# Designing a minibinder for an Aquabacterium STAS domain protein

The target is a STAS domain-containing protein from Aquabacterium sp.

Target sequence: MTSDYALPAELTIYTIGEVHAQCLNWMKQDQAEHIRLRINAGEVTEVDAAGIQLLLSLSKSLLADHRELQLLSPSTALAAACSALGVDSLLGSPERKGAAQ

Starting binder sequence: SFWFAAFREFFDQALKSGKLTSRLFKELLETGEIFMEDMPPEEREEVREEYKEALREYRELYGEEYEEEE

Predicted structure:
Amino acid sequence: MTSDYALPAELTIYTIGEVHAQCLNWMKQDQAEHIRLRINAGEVTEVDAAGIQLLLSLSKSLLADHRELQLLSPSTALAAACSALGVDSLLGSPERKGAAQ
Amino acid sequence: SFWFAAFREFFDQALKSGKLTSRLFKELLETGEIFMEDMPPEEREEVREEYKEALREYRELYGEEYEEEE
């Protein structure tokens, strides 16, 4: 068991290059076993459109490999930004927890 | 490129939900310029053409609030 990668508090145009590199490393570390790539999003306090676009890019990259991005414990700031920008799908399925049965 | 796919999805979802403004669209373009610095030249040109297409769609739906600039 290893700790899942956690997005930093600032997910904005000023940090996007560093966060992008960190996410690519995480994808490599986790590539073997999981359909869902888990990323903790509970610490995000500041996010803009660039941060959202990064997350969408990760989601699309995973989808091409038949995988999914799973944001764990999305912070209030991140959830509000997704709603305000019309991209609520980024937050994943409603409380289905995968199998949901 | 996945950056283009992400831009396209973001644009489409914001447009459909009525939250796409000229300010948001400009921010998406500025973000794309940052990502393009790390792209091969042929990929950059492809992404730029997709941004032009998105601008045309925006103008058709909301009028000409956003002017095309270099």

Every complex here is a computer model, and every binding outcome is a prediction drawn from those models rather than a measurement.

## 1. A6L/L24I

What does A6L/L24I do to binding? Binding is predicted to suffer relative to the starting design. The swaps enlarge a side chain in the binder's opening loop and move a branch point in its second helix. Neither design settles into a reliable position on the target, so contacts cannot explain the difference.

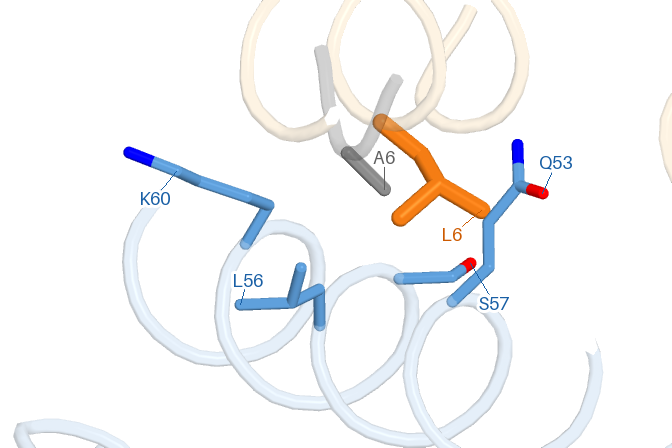
The binder's A6L swap with target Q53, L56, S57 and K60, showing old side chains in gray, new ones in orange and target residues in blue. Here and below, any dashes link polar atoms that lie close in one sampled model; a bond that most other predictions lack is treated as absent in the text.

## 2. W3Y/A6E/L28I

Does W3Y/A6E/L28I favor binding or disfavor it? The prediction disfavors it, and the starting design stays. The binder's opening loop gets a smaller aromatic and a negative charge, while helix 2 gets a beta-branched residue. Placement remains too uncertain to blame any one swap.

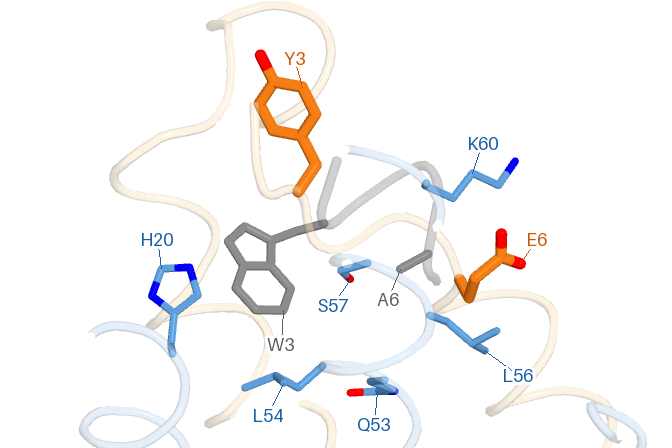
Binder swaps W3Y and A6E, with target H20, Q53, L54, L56, S57 and K60.

## 3. F7Y/F10R

Does the F7Y/F10R variant gain or lose affinity? It loses predicted affinity against the start. Both swaps make the binder's first helix more polar, adding a hydroxyl and a positive charge. That could weaken a hydrophobic face, though there is no dependable binding geometry to check.

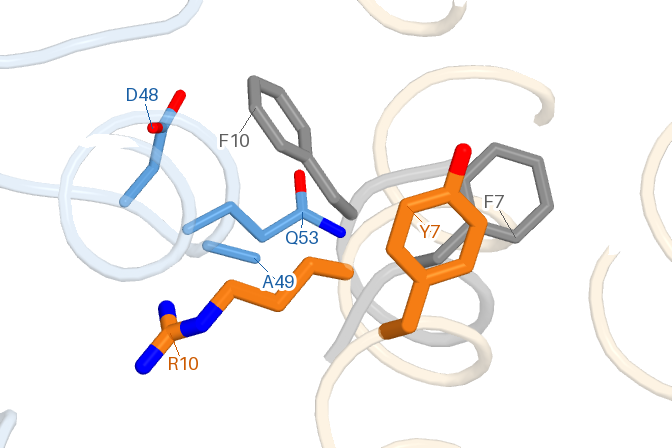
F7Y/F10R with target D48, A49 and Q53, the old binder laid onto the new pose.

## 4. F2I/T31M

Does F2I/T31M hold the target more firmly than the starting design? No, it is expected to hold less firmly. The binder trades a ring near its N terminus for a branched chain, and a small polar residue in helix 2 for flexible methionine. With docking still unresolved, the cause is unclear.

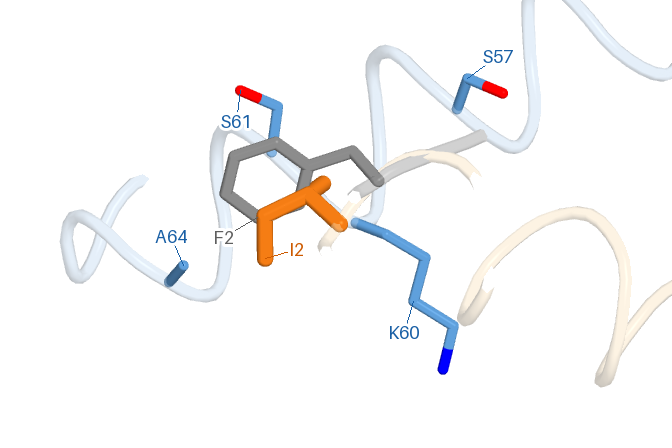
The binder's F2I swap, with target S57, K60, S61 and A64.

## 5. E9D/Q13R/L24F

After E9D/Q13R/L24F, how does the binder compare with the start? It binds worse in the model. Its first helix has a shorter acid and a new positive charge, and its second carries an extra ring. No trustworthy contacts emerge to distinguish their effects.

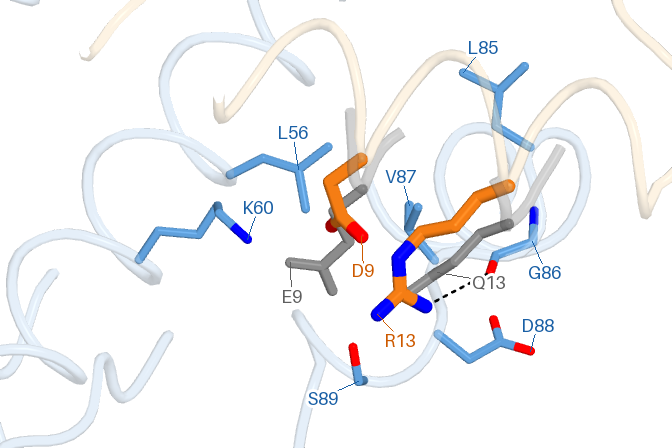
Binder swaps E9D and Q13R, with target L56, K60 and the stretch from L85 to S89.

## 6. A6S/F7D/K19L

Is binding preserved, improved or reduced by A6S/F7D/K19L? Predicted binding is reduced. The binder becomes more polar around the beginning of helix 1 and loses a charge in the loop after it. Its position on the target is still in doubt, leaving the drop unexplained.

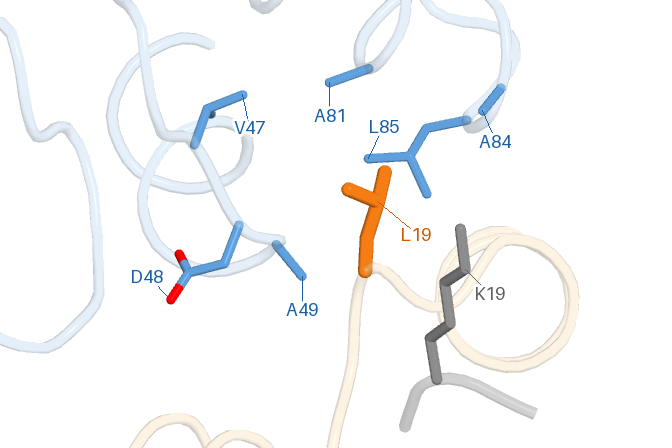
K19L with target V47, D48, A49, A81, A84 and L85, the old binder laid onto the new pose.

## 7. A6G/E9R/K19R

What effect does A6G/E9R/K19R have? Modeled binding suffers, again relative to the start. Glycine loosens the binder's opening loop, E9R reverses a charge in helix 1, and K19R keeps its loop positive. The model offers no firm interface on which to judge them.

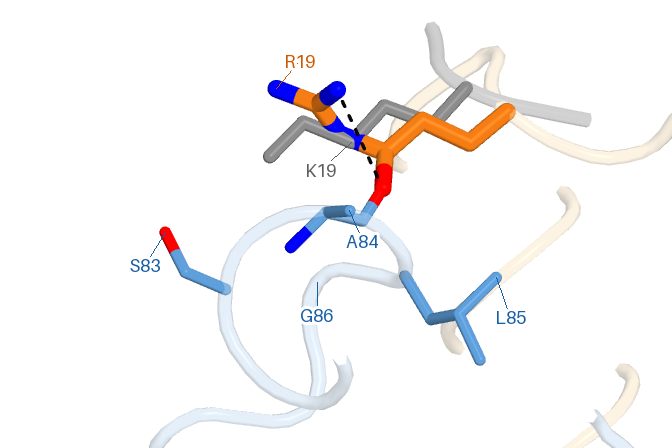
The binder's K19R swap, with target S83, A84, L85 and G86.

## 8. F7Y/K19E/L24K

Does F7Y/K19E/L24K help binding or hinder it? It is predicted to hinder it. Along with a hydroxyl in helix 1, the binder gets a reversed loop charge and a lysine in place of a helix 2 leucine. Losing that hydrophobic side chain might matter, but the docking is too uncertain to tell.

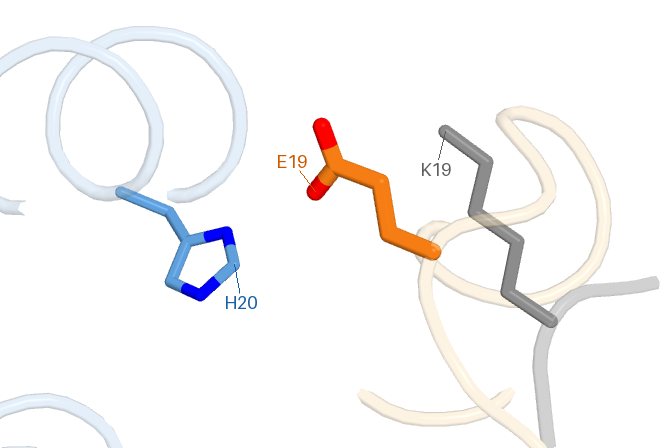
K19E with target H20, the old binder laid onto the new pose.

## 9. K19R/L24Y

Is affinity gained or lost with K19R/L24Y? Computed affinity is lost, so the start remains the best design so far. The binder's loop keeps its charge while helix 2 takes on a bulky, partly polar ring. There are no reliable contacts to account for the result.

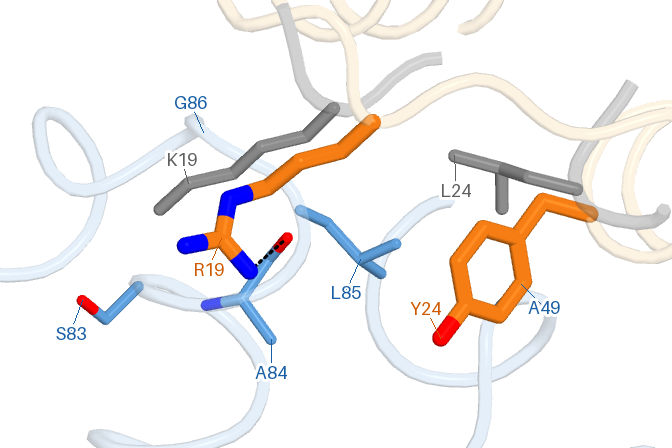
Binder swaps K19R and L24Y, with target A49, S83, A84, L85 and G86.

## 10. F4H/S17N

Does F4H/S17N give a firmer grip on the target? Yes, the predicted grip is far firmer, and this variant becomes the best design so far.

The binder now has a well-defined position. Its N17, in helix 1, rests against target G86 and forms hydrogen bonds with that residue's backbone and with target D88. Asparagine reaches farther than serine and can both donate and accept hydrogen bonds, which suits an exposed target loop. Binder H4, in the opening loop, makes no lasting contact. N17 is the tempting explanation, but removing the hydrophobic F4 may also matter, and the swaps are not tested separately.

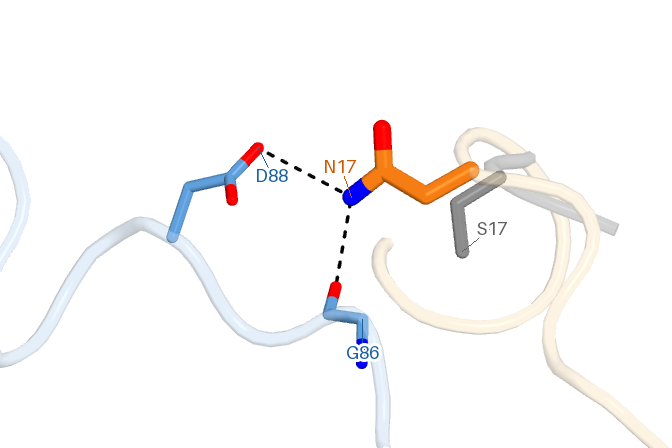
The binder's S17N swap, with target G86 and D88.

## 11. F10L/Q13I/F35L

How does F10L/Q13I/F35L compare with the best design so far? It is predicted to bind far worse, and the defined binding position is lost.

Before the swaps, binder F10 in helix 1 nestles among target A49, I52, Q53, L56, L85 and V87. Nearby, binder Q13 lies against target V87 and hydrogen-bonds to the backbone of D88 and S89, as well as the S89 side chain. Binder F35, in helix 2, meets target I16. Leucine may underfill the spaces left by the rings, and isoleucine's side chain cannot hydrogen-bond. Any of these losses could contribute.

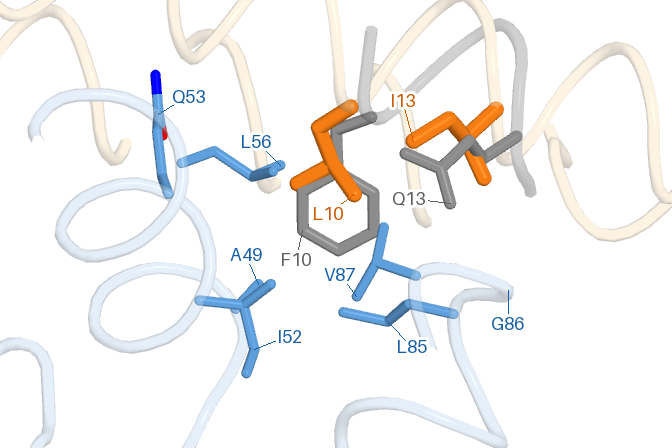
Binder swaps F10L and Q13I, with target A49, I52, Q53, L56, L85, G86 and V87.

## 12. L24F/E27D/T31E

Does L24F/E27D/T31E preserve, improve or reduce binding? It sharply reduces predicted binding, leaving no reliable docking.

All three sit in the binder's second helix. Beforehand, L24 touches target L85, E27 grazes target A49, and T31 sits against target A50 and Q53. A ring may crowd the first site, and a long, charged glutamate may fit poorly beside a small alanine, though neither effect is isolated.

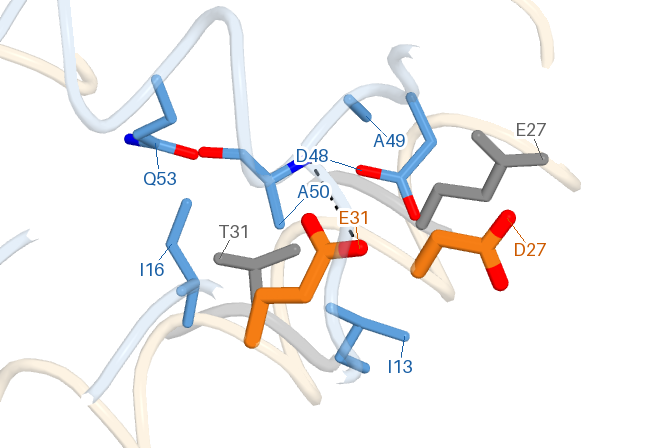
Binder swaps E27D and T31E, with target I13, I16, D48, A49, A50 and Q53.

## 13. F2V/E9Y/Q13N

What happens to binding with F2V/E9Y/Q13N? It suffers badly in the prediction, and the binder's placement becomes uncertain.

Binder F2 has been covering target K60, S61 and A64, while binder E9 forms a salt bridge with target K60 and a hydrogen bond with S89. Valine covers less, and tyrosine cannot supply the negative charge. Asparagine keeps the amide of binder Q13 but may be too short to reach the target loop. The blame could be shared.

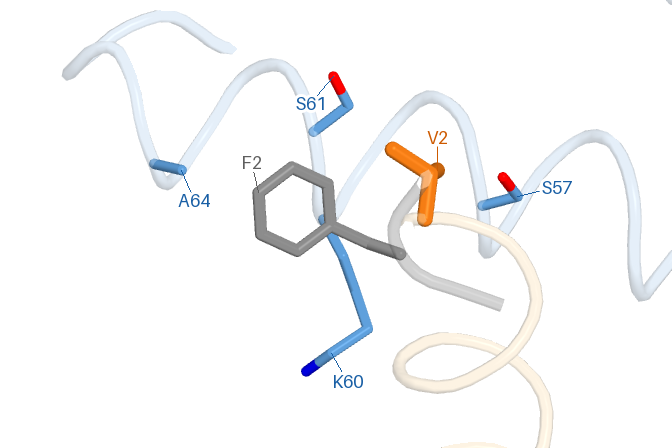
The binder's F2V swap, with target S57, K60, S61 and A64.

## 14. A5S/D38H

Does A5S/D38H work for binding or against it? The model comes out strongly against it and no longer places the binder dependably.

Binder A5, in the opening loop, has been touching target K60, whereas D38 in helix 2 has no persistent contact. Adding a hydroxyl to one and removing a negative charge from the other look like modest changes, and the contacts do not explain so large a drop.

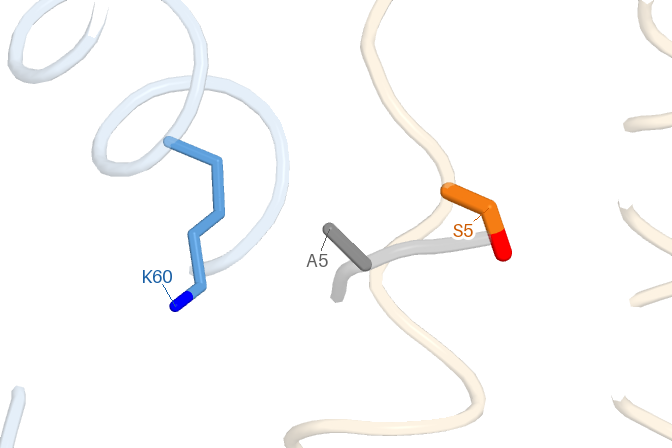
A5S with target K60, the variant laid onto the earlier design's pose.

## 15. W3L/A5S/A6G

Does W3L/A5S/A6G raise or lower affinity? It raises predicted affinity, and the swaps join F4H/S17N in the best design so far.

The binder's opening loop rearranges. Where W3 lay against target Q53, L54 and S57, L3 meets target L24. Binder position 5 leaves target K60 and hydrogen-bonds through its own backbone to target Q53. Binder A6 rested on target L56 and S57, but G6 only brushes them and Q53.

Elsewhere, binder H4 gains a backbone hydrogen bond to target S57 and contact with S61. Binder L28 gains a backbone hydrogen bond to target Q53, while binder E9 loses its bond to target S89. A slimmer, more flexible loop plausibly brings its backbone closer to the target helix. A5S also appears in variant 14, so its effect seems to depend on the accompanying swaps.

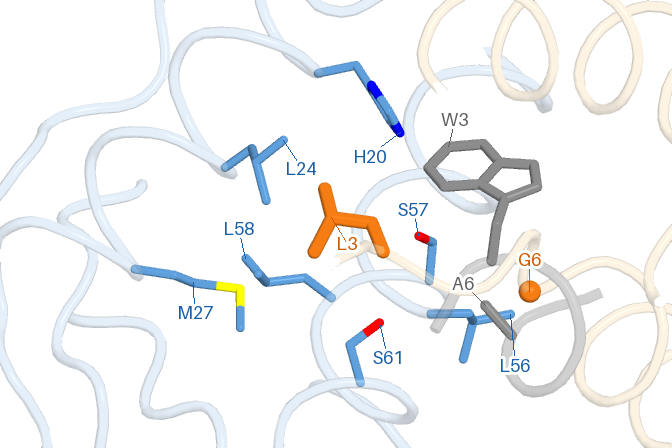
W3L and A6G with target H20, L24, M27, L56, S57, L58 and S61, the old binder laid onto the new pose.

## 16. H4Q/Q13K/K19Y

Is the target held more firmly after H4Q/Q13K/K19Y? No, it is expected to be held far less firmly, with no settled binding position.

Going in, binder H4 lies along target K60 and S61, with backbone hydrogen bonds to S57 and S61. Glutamine could keep those bonds but lacks the ring. Lysine at binder position 13 cannot accept hydrogen bonds from the target loop as glutamine can. Tyrosine may be too bulky where binder K19 rests on target A84, L85 and G86. Their separate effects are unknown.

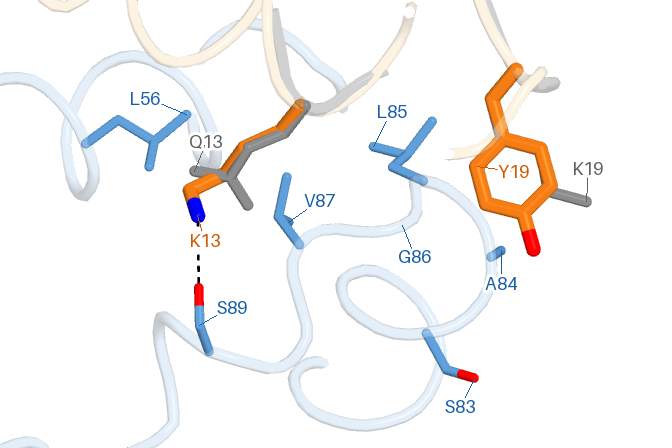
Binder swaps Q13K and K19Y, with target L56, S83, A84, L85, G86, V87 and S89.

## 17. F2N/E33K/Y62F

How does F2N/E33K/Y62F measure up to the best design so far? It binds better in the model, and all three swaps are kept.

Binder F2 by now only skims target S61, and its replacement N2 sits against target A64. A small polar residue may suit this edge better than a poorly buried ring. Binder H4 loses its close packing with target S61. Binder positions 33 and 62, in helices 2 and 3, have no consistent target contact before or after, so the contacts hardly explain the gain.

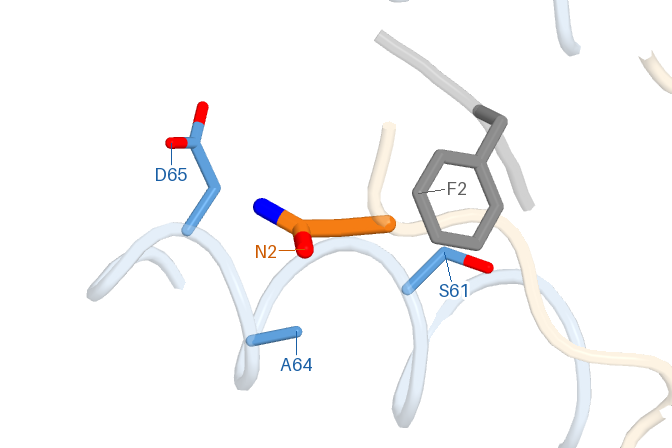
F2N with target S61, A64 and D65, the old binder laid onto the new pose.

## What the predictions favor

The best design overall is variant 17, carrying F2N/W3L/F4H/A5S/A6G/S17N/E33K/Y62F. It is predicted to bind far better than the start, with a confidently modeled interface.

Final binder sequence: SNLHSGFREFFDQALKNGKLTSRLFKELLETGKIFMEDMPPEEREEVREEYKEALREYRELFGEEYEEEE

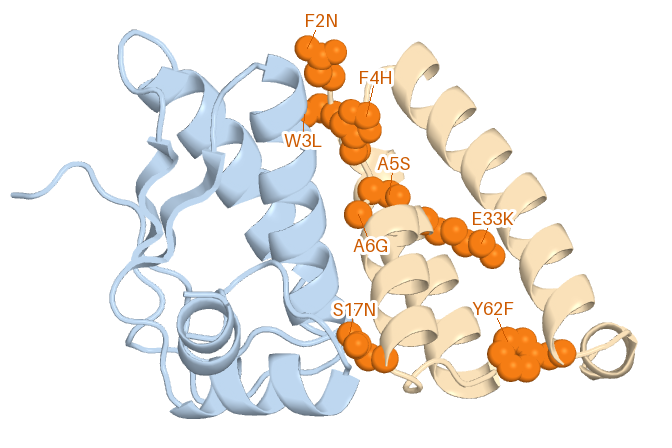
The final complex, with the target in pale blue, the binder in pale orange and side chains that differ from the start as orange spheres.

The predictions favor a hydrophobic center. Binder F10 fills the patch around target I52, L56, L85 and V87, while binder F35 spans target I16, H20, Q53, L54 and S57. Binder I34 adds contact with target I13 and I16, and the compact binder T31 fits beside target A50 and Q53.

Around that center, the models favor amides at binder positions 13 and 17 to hydrogen-bond with the target's G86 to S89 loop. Binder E9 supplies an acid for target K60, and binder K19 lies along target A84 to G86. A flexible opening loop lets binder L3 reach target L24 and the backbone of binder H4 and S5 bond to target Q53, S57 and S61.

The changes to avoid are shrinking the central rings, replacing binder Q13, removing the acid at binder position 9, and adding bulk at binder positions 19, 24 or 31. Each comes from variants with several swaps, so these are inferences about predicted binding rather than proven rules for single residues.